The target is an antibiotic biosynthesis monooxygenase from Gemmatimonas sp., or possibly one domain of it. Its site is a largely nonpolar surface where a helical stretch, rich in alanine and methionine and acidic at one end, meets neighbouring strands. The binder is an antibody Fv. All structures and outcomes here are computed predictions, not laboratory measurements.

Target sequence: MSQSATTTPTTTPCLEIAVSDVHTSALDEFPAQQVAVHDALRAVPGFIASERLQGLSTPTLFADYITWASRESAEAAAAQMAVMPVAAGFMASIRTMRTFAHLPVQPSTSGEGGL

Starting design: VH: QVQLVQSGAEVKKPGSSVKVSCKASGGTLSRSVTSWVRQAPGQGLEWMGWIIMKYRVPNYAQKFQGRVIITADESSNTAYMELNSLKSEDTAVYYCAKTDDSSSGIIFGIPNLVLAIWGQGTMVTVSS VL: DIVLTQTPLSLPVSLGDQASISCRSSQSLVDFFGNTALHWYLQKPGQSPKLLIYKASNRASGVPDRFSGSGSGTDFTLKISRVEAEDLGVYFCSQSVQHGKVTFGAGTKLELK

Predicted complex (target, then binder):
Amino acid sequence: MSQSATTTPTTTPCLEIAVSDVHTSALDEFPAQQVAVHDALRAVPGFIASERLQGLSTPTLFADYITWASRESAEAAAAQMAVMPVAAGFMASIRTMRTFAHLPVQPSTSGEGGL
Amino acid sequence: QVQLVQSGAEVKKPGSSVKVSCKASGGTLSRSVTSWVRQAPGQGLEWMGWIIMKYRVPNYAQKFQGRVIITADESSNTAYMELNSLKSEDTAVYYCAKTDDSSSGIIFGIPNLVLAIWGQGTMVTVSS
Amino acid sequence: DIVLTQTPLSLPVSLGDQASISCRSSQSLVDFFGNTALHWYLQKPGQSPKLLIYKASNRASGVPDRFSGSGSGTDFTLKISRVEAEDLGVYFCSQSVQHGKVTFGAGTKLELK
Repeated sequence: MSQSATTTPTTTPCLEIAVSDVHTSALDEFPAQQVAVHDALRAVPGFIASERLQGLSTPTLFADYITWASRESAEAAAAQMAVMPVAAGFMASIRTMRTFAHLPVQPSTSGEGGL
Repeated sequence: QVQLVQSGAEVKKPGSSVKVSCKASGGTLSRSVTSWVRQAPGQGLEWMGWIIMKYRVPNYAQKFQGRVIITADESSNTAYMELNSLKSEDTAVYYCAKTDDSSSGIIFGIPNLVLAIWGQGTMVTVSS
Repeated sequence: DIVLTQTPLSLPVSLGDQASISCRSSQSLVDFFGNTALHWYLQKPGQSPKLLIYKASNRASGVPDRFSGSGSGTDFTLKISRVEAEDLGVYFCSQSVQHGKVTFGAGTKLELK
């Protein structure tokens, strides 16, 4: 399927990236809170996939990588997260948000990503 | 310039409901956060809740949970606040207010709650 | 919930005076993006509130430079370098650091002696 270089479809998958420092006092609880939030997000329209990450050398460093069907889906999910009961503890455990971004997924380069 | 225009004053009996409208003009506000704030005569400001107009996701202050319904209609660029089971202590001016940000009004579940633009207010009087 | 305490509750002034209004928070107002989520509003008699200062020290569009905000953590000050008649009214501080919630101070009435 070919598209004009000047056209960006509204249905382009969108990666949501959050990189956080978690309160030391919340370290025991946060992995389970993170799982619970990701599980709840599976039911939100437009969810594709998610990854939970933790720093090797910085145990208070965590990341959430969530792939959405579109930017609109990612933004709608952020609005839902504001009112999800499961998200309240998860958000309260975060001390500092280092990075938050919505990044449209770039098209794969042909033939080079076959591995 | 964005303006918020609210519906006119209302006189209500105890036990009834009121629905106040807040129409935005002069720009696109679909992703912005719209808040409702009330002020009883001679009193301070009291936050009631907010909605993101495009996604129709409301959040309510605990005091009003179960009595307030905040809705939005993106096609008319209008938000609504309905307060049920009115009591005399609900007599107040009701304001809508919104962020000035034209980008997403919410990041990672955190709404932008800087109330940059305010409606003119709607007086609601609850009396026998 | 976060409590905002404004002092004084009433501030009588003469035109041309410098005015200073305090807002103290029961908790730090630094959010997890590193912003200080403390805002100031002026409500003139018979009018809707208007945003003056956001994030502790940033003047909103169209606000004269005689208004300044300062402070960090839990203690905040709004200063007016030379009070004019149009500055009379009630000043509210507000916080937005608490998840999805807004709290207002009780207000400080700036009024003529």

Numbering is sequential along each chain rather than following an antibody scheme. Binder residues are marked heavy or light, and unmarked residues belong to the target. At the start, heavy CDR-H2 lies along the helix from E75 to V83, heavy R31 forms a salt bridge with E75, and CDR-H3 and light CDR-L1 reach the strands around M97. Each trial is compared with the working design, the best one so far.

The first trial is heavy N59→D, in CDR-H2, where the asparagine rests against V83. Placed in the working design, it is predicted to shift binding unfavorably. The aspartate keeps no steady contact, and light F32 loses T96, although light H99 gains A82. A charge is probably harder to accommodate beside valine than a neutral amide. The swap is dropped.

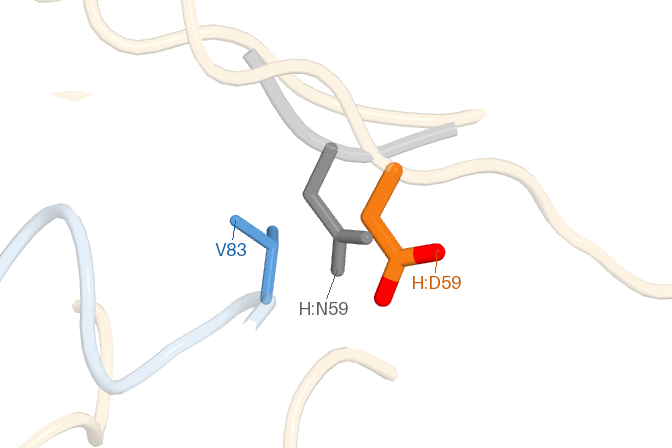
Heavy N59→D near V83, with the old side chain gray, the new one orange and target residues blue. These views use one predicted model apiece and draw its polar contacts as dashes; the text counts only contacts that most of the models share.

Heavy Y55→H changes a CDR-H2 tyrosine that hydrogen-bonds to E75 and lies against E75, A76 and A79. In predicted binding, it is neither a gain nor a loss. Histidine covers the same residues without the hydrogen bond, and heavy N59 slips off V83. This suggests that a ring against the helix matters more than the hydroxyl. Tyrosine stays.

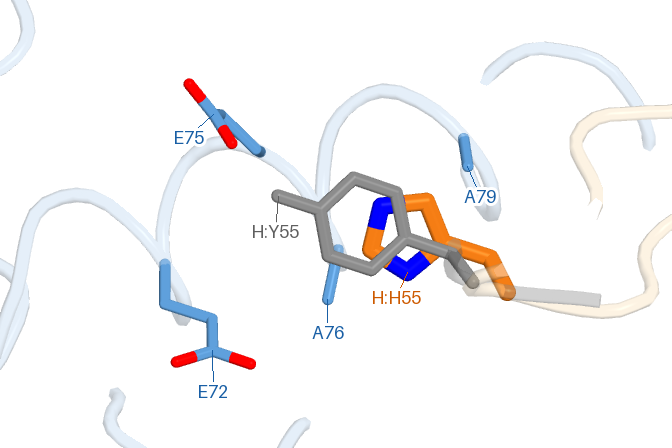
Heavy Y55→H with E72, E75, A76 and A79.

Heavy Y55→D replaces the same ring over E75, A76 and A79 with a short acid. In silico, it should lower affinity sharply. The complex no longer settles into a reliable arrangement, so new contacts cannot be read. Aspartate likely gives up the packing that histidine preserves, while bringing negative charge toward E72 and E75. It is rejected.

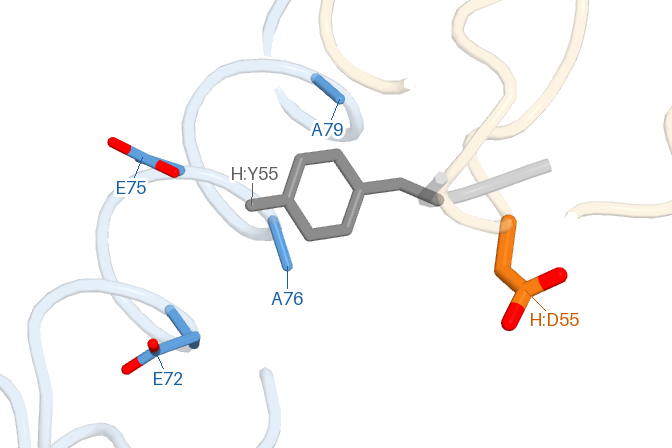
Heavy Y55→D, laid onto the earlier design's pose, with E72, E75, A76 and A79.

Light F32→V alters a CDR-L1 residue that touches I94, T96 and M97 and forms a backbone-to-backbone hydrogen bond with M97. Predicted binding afterward is about the same. Valine keeps all of these interactions, so a smaller hydrophobic group seems sufficient to accompany the backbone pairing. Phenylalanine is retained.

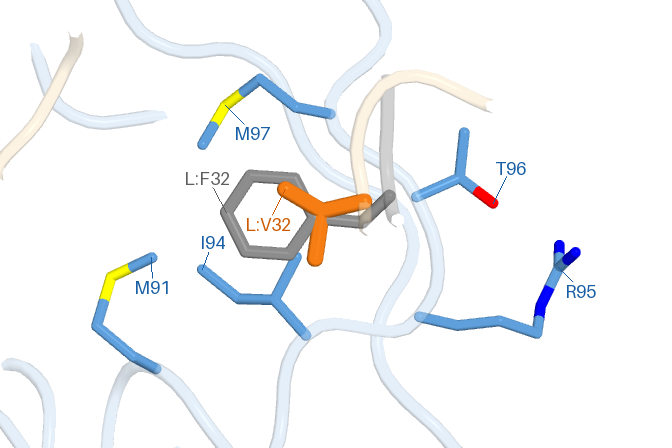
Light F32→V with M91, I94, R95, T96 and M97.

Heavy I106→V removes a methyl group from a CDR-H3 residue that sits against A78 and A79. The swap shifts modelled binding favorably. Valine still meets both alanines, and heavy W50 gains V83, while heavy Y55 loses its hydrogen bond to E75. Alanines leave a shallow surface, and the shorter side chain may let the neighbouring loops seat better on it. Heavy V106 enters the working design.

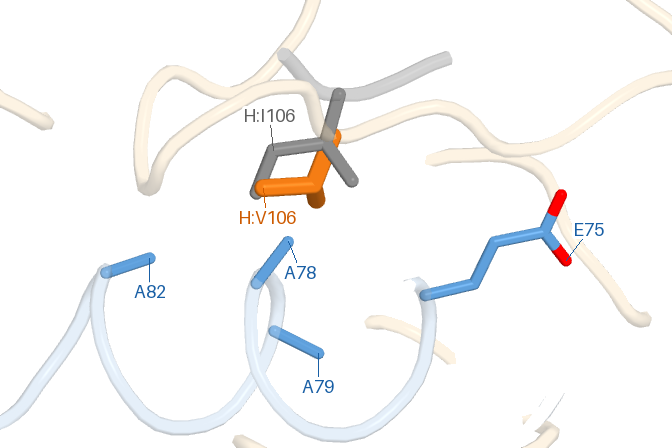
Heavy I106→V with E75, A78, A79 and A82.

Heavy I107→K changes the next CDR-H3 residue, which contacts F100. In predicted binding, it is a large step backward from the working design. No dependable placement of the binder emerges. A charge beside a hydrophobic patch could be costly, but without a trustworthy structure that explanation is tentative. Isoleucine stays.

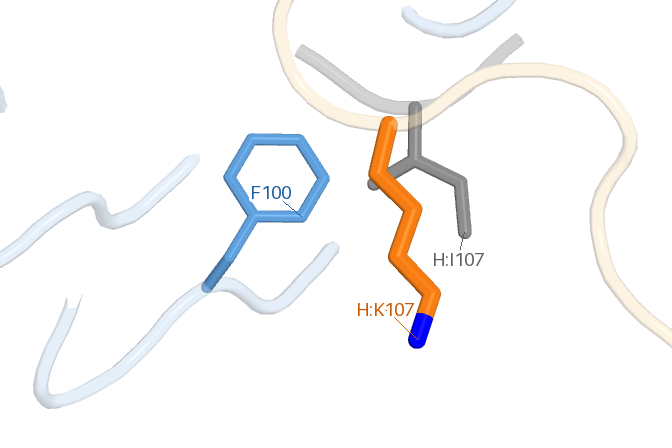
Heavy I107→K beside F100.

Light H99→Y enlarges a CDR-L3 residue that now touches A82 and M91. By the calculation, it should lower affinity. Tyrosine keeps those contacts, adds A88 and hydrogen-bonds to the backbone of M81 and A82, but heavy K54 loses a salt bridge with E72. The larger ring may nudge the Fv so that a local gain is paid for at the other end of the helix. The swap is not kept.

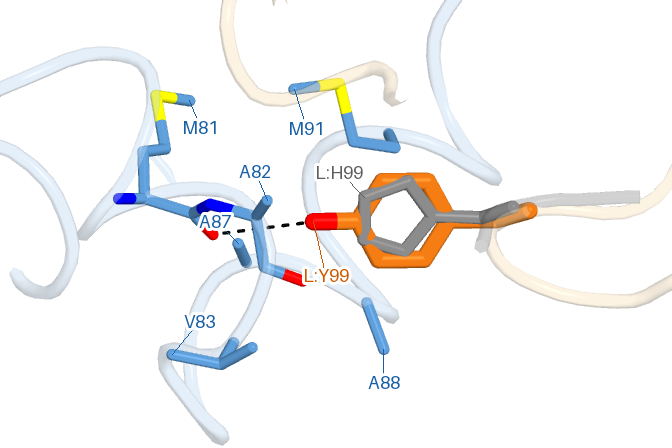
Light H99→Y with M81, A82, V83, A87, A88 and M91.

Light G100→A adds a methyl group at a CDR-L3 position with no steady target contact. Computed binding is essentially unchanged. The alanine only grazes A82, apparently too lightly to matter, and glycine remains.

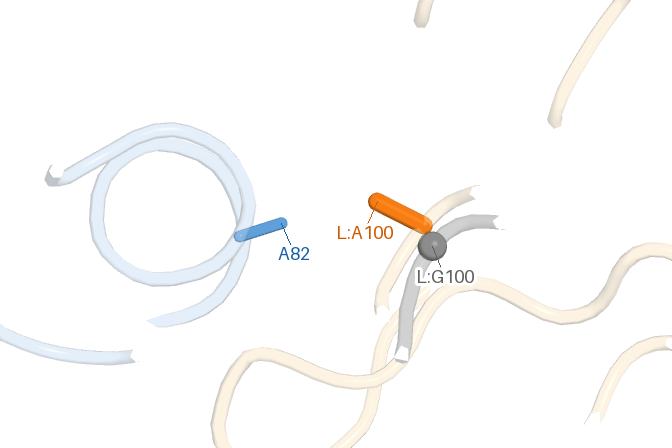
Light G100→A near A82.

Heavy P58→A replaces a CDR-H2 proline that has only a glancing contact with V83. Placed in the working design, it is predicted to shift binding favorably. Alanine is just as peripheral, but heavy Y55 regains its hydrogen bond to E75, and heavy R31 moves near the like-charged R71. Releasing the proline's backbone constraint may let the loop fit the helix better, outweighing any repulsion. Heavy A58 is carried forward with heavy V106.

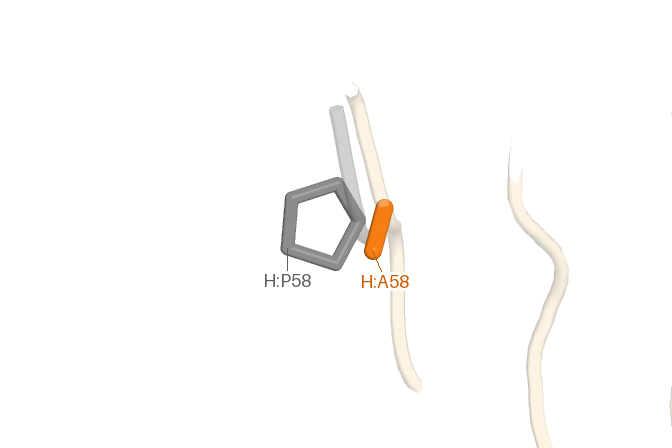
Heavy P58→A, with no target residue close enough to be drawn.

Heavy I107→K is tried again, now with heavy A58 present, at the isoleucine that contacts F100. In predicted binding, it is neither a gain nor a loss. Lysine also lies against F100, presumably through its hydrocarbon stem. Charge is therefore not always excluded here, and the contacts do not explain why the two backgrounds respond so differently. Isoleucine is retained.

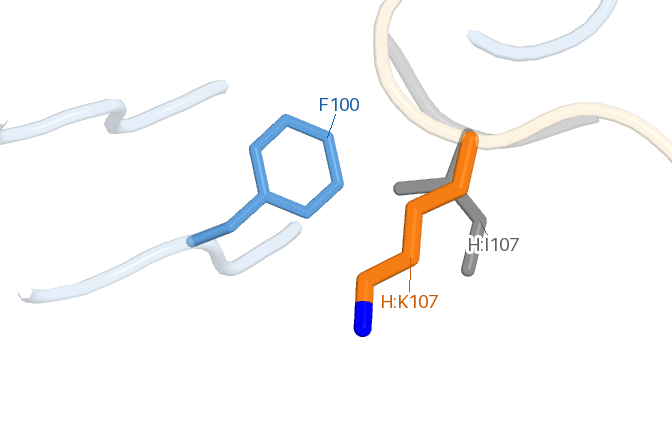
Heavy I107→K beside F100, in the design carrying heavy A58.

Light G100→A is also repeated on this background, where the glycine still has no lasting contact. In silico, it should not appreciably alter affinity. Alanine again brushes A82, and heavy R31 moves away from R71. That separation brings no evident benefit, which suggests that the like-charge approach costs little. Glycine stays.

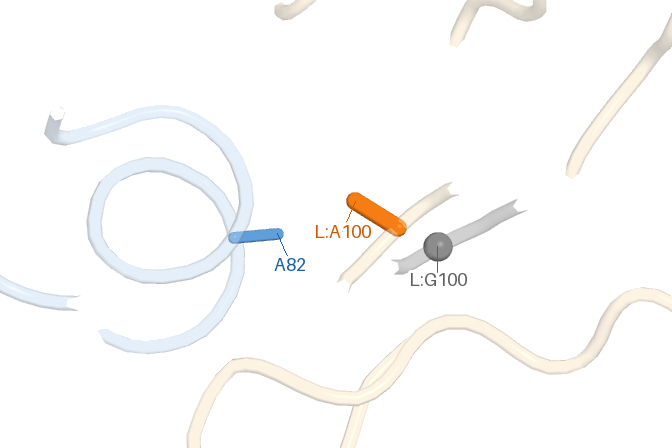
Light G100→A near A82, in the design carrying heavy A58.

Light A37→L enlarges a CDR-L1 residue that makes no steady contact with the target. Predicted binding after the swap is stronger. Leucine does not engage the target either, but light H99 gains a hydrogen bond to the M81 backbone, and heavy R31 is no longer near R71. The effect appears indirect, perhaps through firmer packing within the Fv that positions the contacting loops. Light L37 joins the working design.

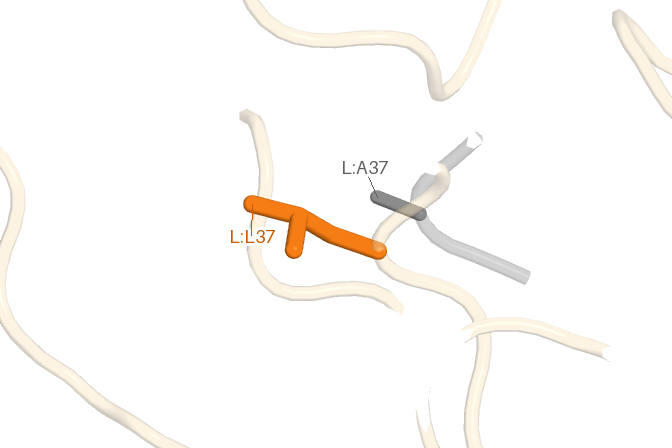
Light A37→L, with no target residue close enough to be drawn.

Heavy S103→E introduces an acid at a CDR-H3 position that does not consistently touch the target. It leaves modelled binding about where it was. Glutamate finds no partner, and heavy I52 loses A79. The charge is probably tolerated because it stays clear of the interface. Serine is kept.

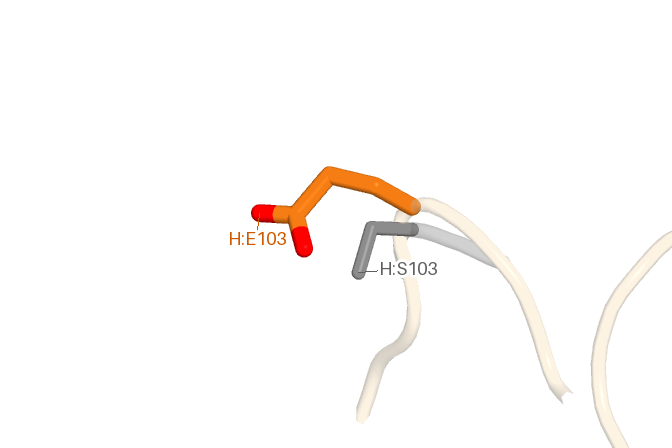
Heavy S103→E, with no target residue close enough to be drawn.

Heavy G109→N adds a side chain to a CDR-H3 glycine whose backbone hydrogen-bonds to that of A78. In predicted binding, it is a large step backward. Asparagine contacts M81 and M91, but the backbone bond disappears. Heavy W50 also loses A82, heavy I52 loses A79, and heavy K54 no longer rests against E72. Glycine likely allows a close approach to the helix, whereas the amide wedges against the methionines and displaces CDR-H2. The swap is dropped.

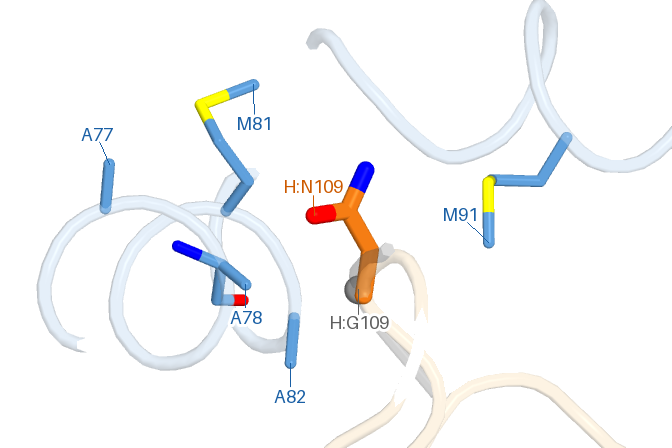
Heavy G109→N with A77, A78, M81, A82 and M91.

The best design overall carries heavy I106→V + heavy P58→A + light A37→L. Its predicted binding is far better than that of the starting design, and its interface is modelled with confidence.

Final design: VH: QVQLVQSGAEVKKPGSSVKVSCKASGGTLSRSVTSWVRQAPGQGLEWMGWIIMKYRVANYAQKFQGRVIITADESSNTAYMELNSLKSEDTAVYYCAKTDDSSSGVIFGIPNLVLAIWGQGTMVTVSS VL: DIVLTQTPLSLPVSLGDQASISCRSSQSLVDFFGNTLLHWYLQKPGQSPKLLIYKASNRASGVPDRFSGSGSGTDFTLKISRVEAEDLGVYFCSQSVQHGKVTFGAGTKLELK

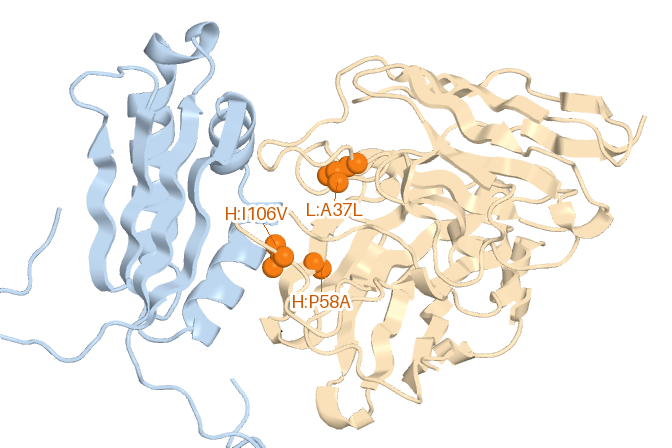
The final complex, with the target pale blue, the binder pale orange and side chains that differ from the start shown as orange spheres.

The predictions favor a binder that fits closely against the helix and covers the adjacent hydrophobic patch. At A78 and A79, they favor compact valine at heavy 106 and glycine at heavy 109, whose backbone bonds to A78. Heavy 55 suits a ring, either tyrosine or histidine, while heavy W50, I52, V57 and neutral N59 cover the helix from A79 to V83. Heavy R31 and K54 supply positive partners for E75 and E72, though neither was varied.

Heavy F108, also untested, anchors the patch formed by A18, M81, F90, M97 and F100, and isoleucine is the more consistent choice beside it at heavy 107. Light 32 accepts phenylalanine or valine while pairing with the M97 backbone, and light 99 favors histidine over tyrosine near A82 and M91. Behind the contacts, alanine at heavy 58 and leucine at light 37 are preferred. The predictions argue against aspartate at heavy 55 or 59, asparagine at heavy 109, and added bulk that gains local contacts while loosening the hold elsewhere on the helix.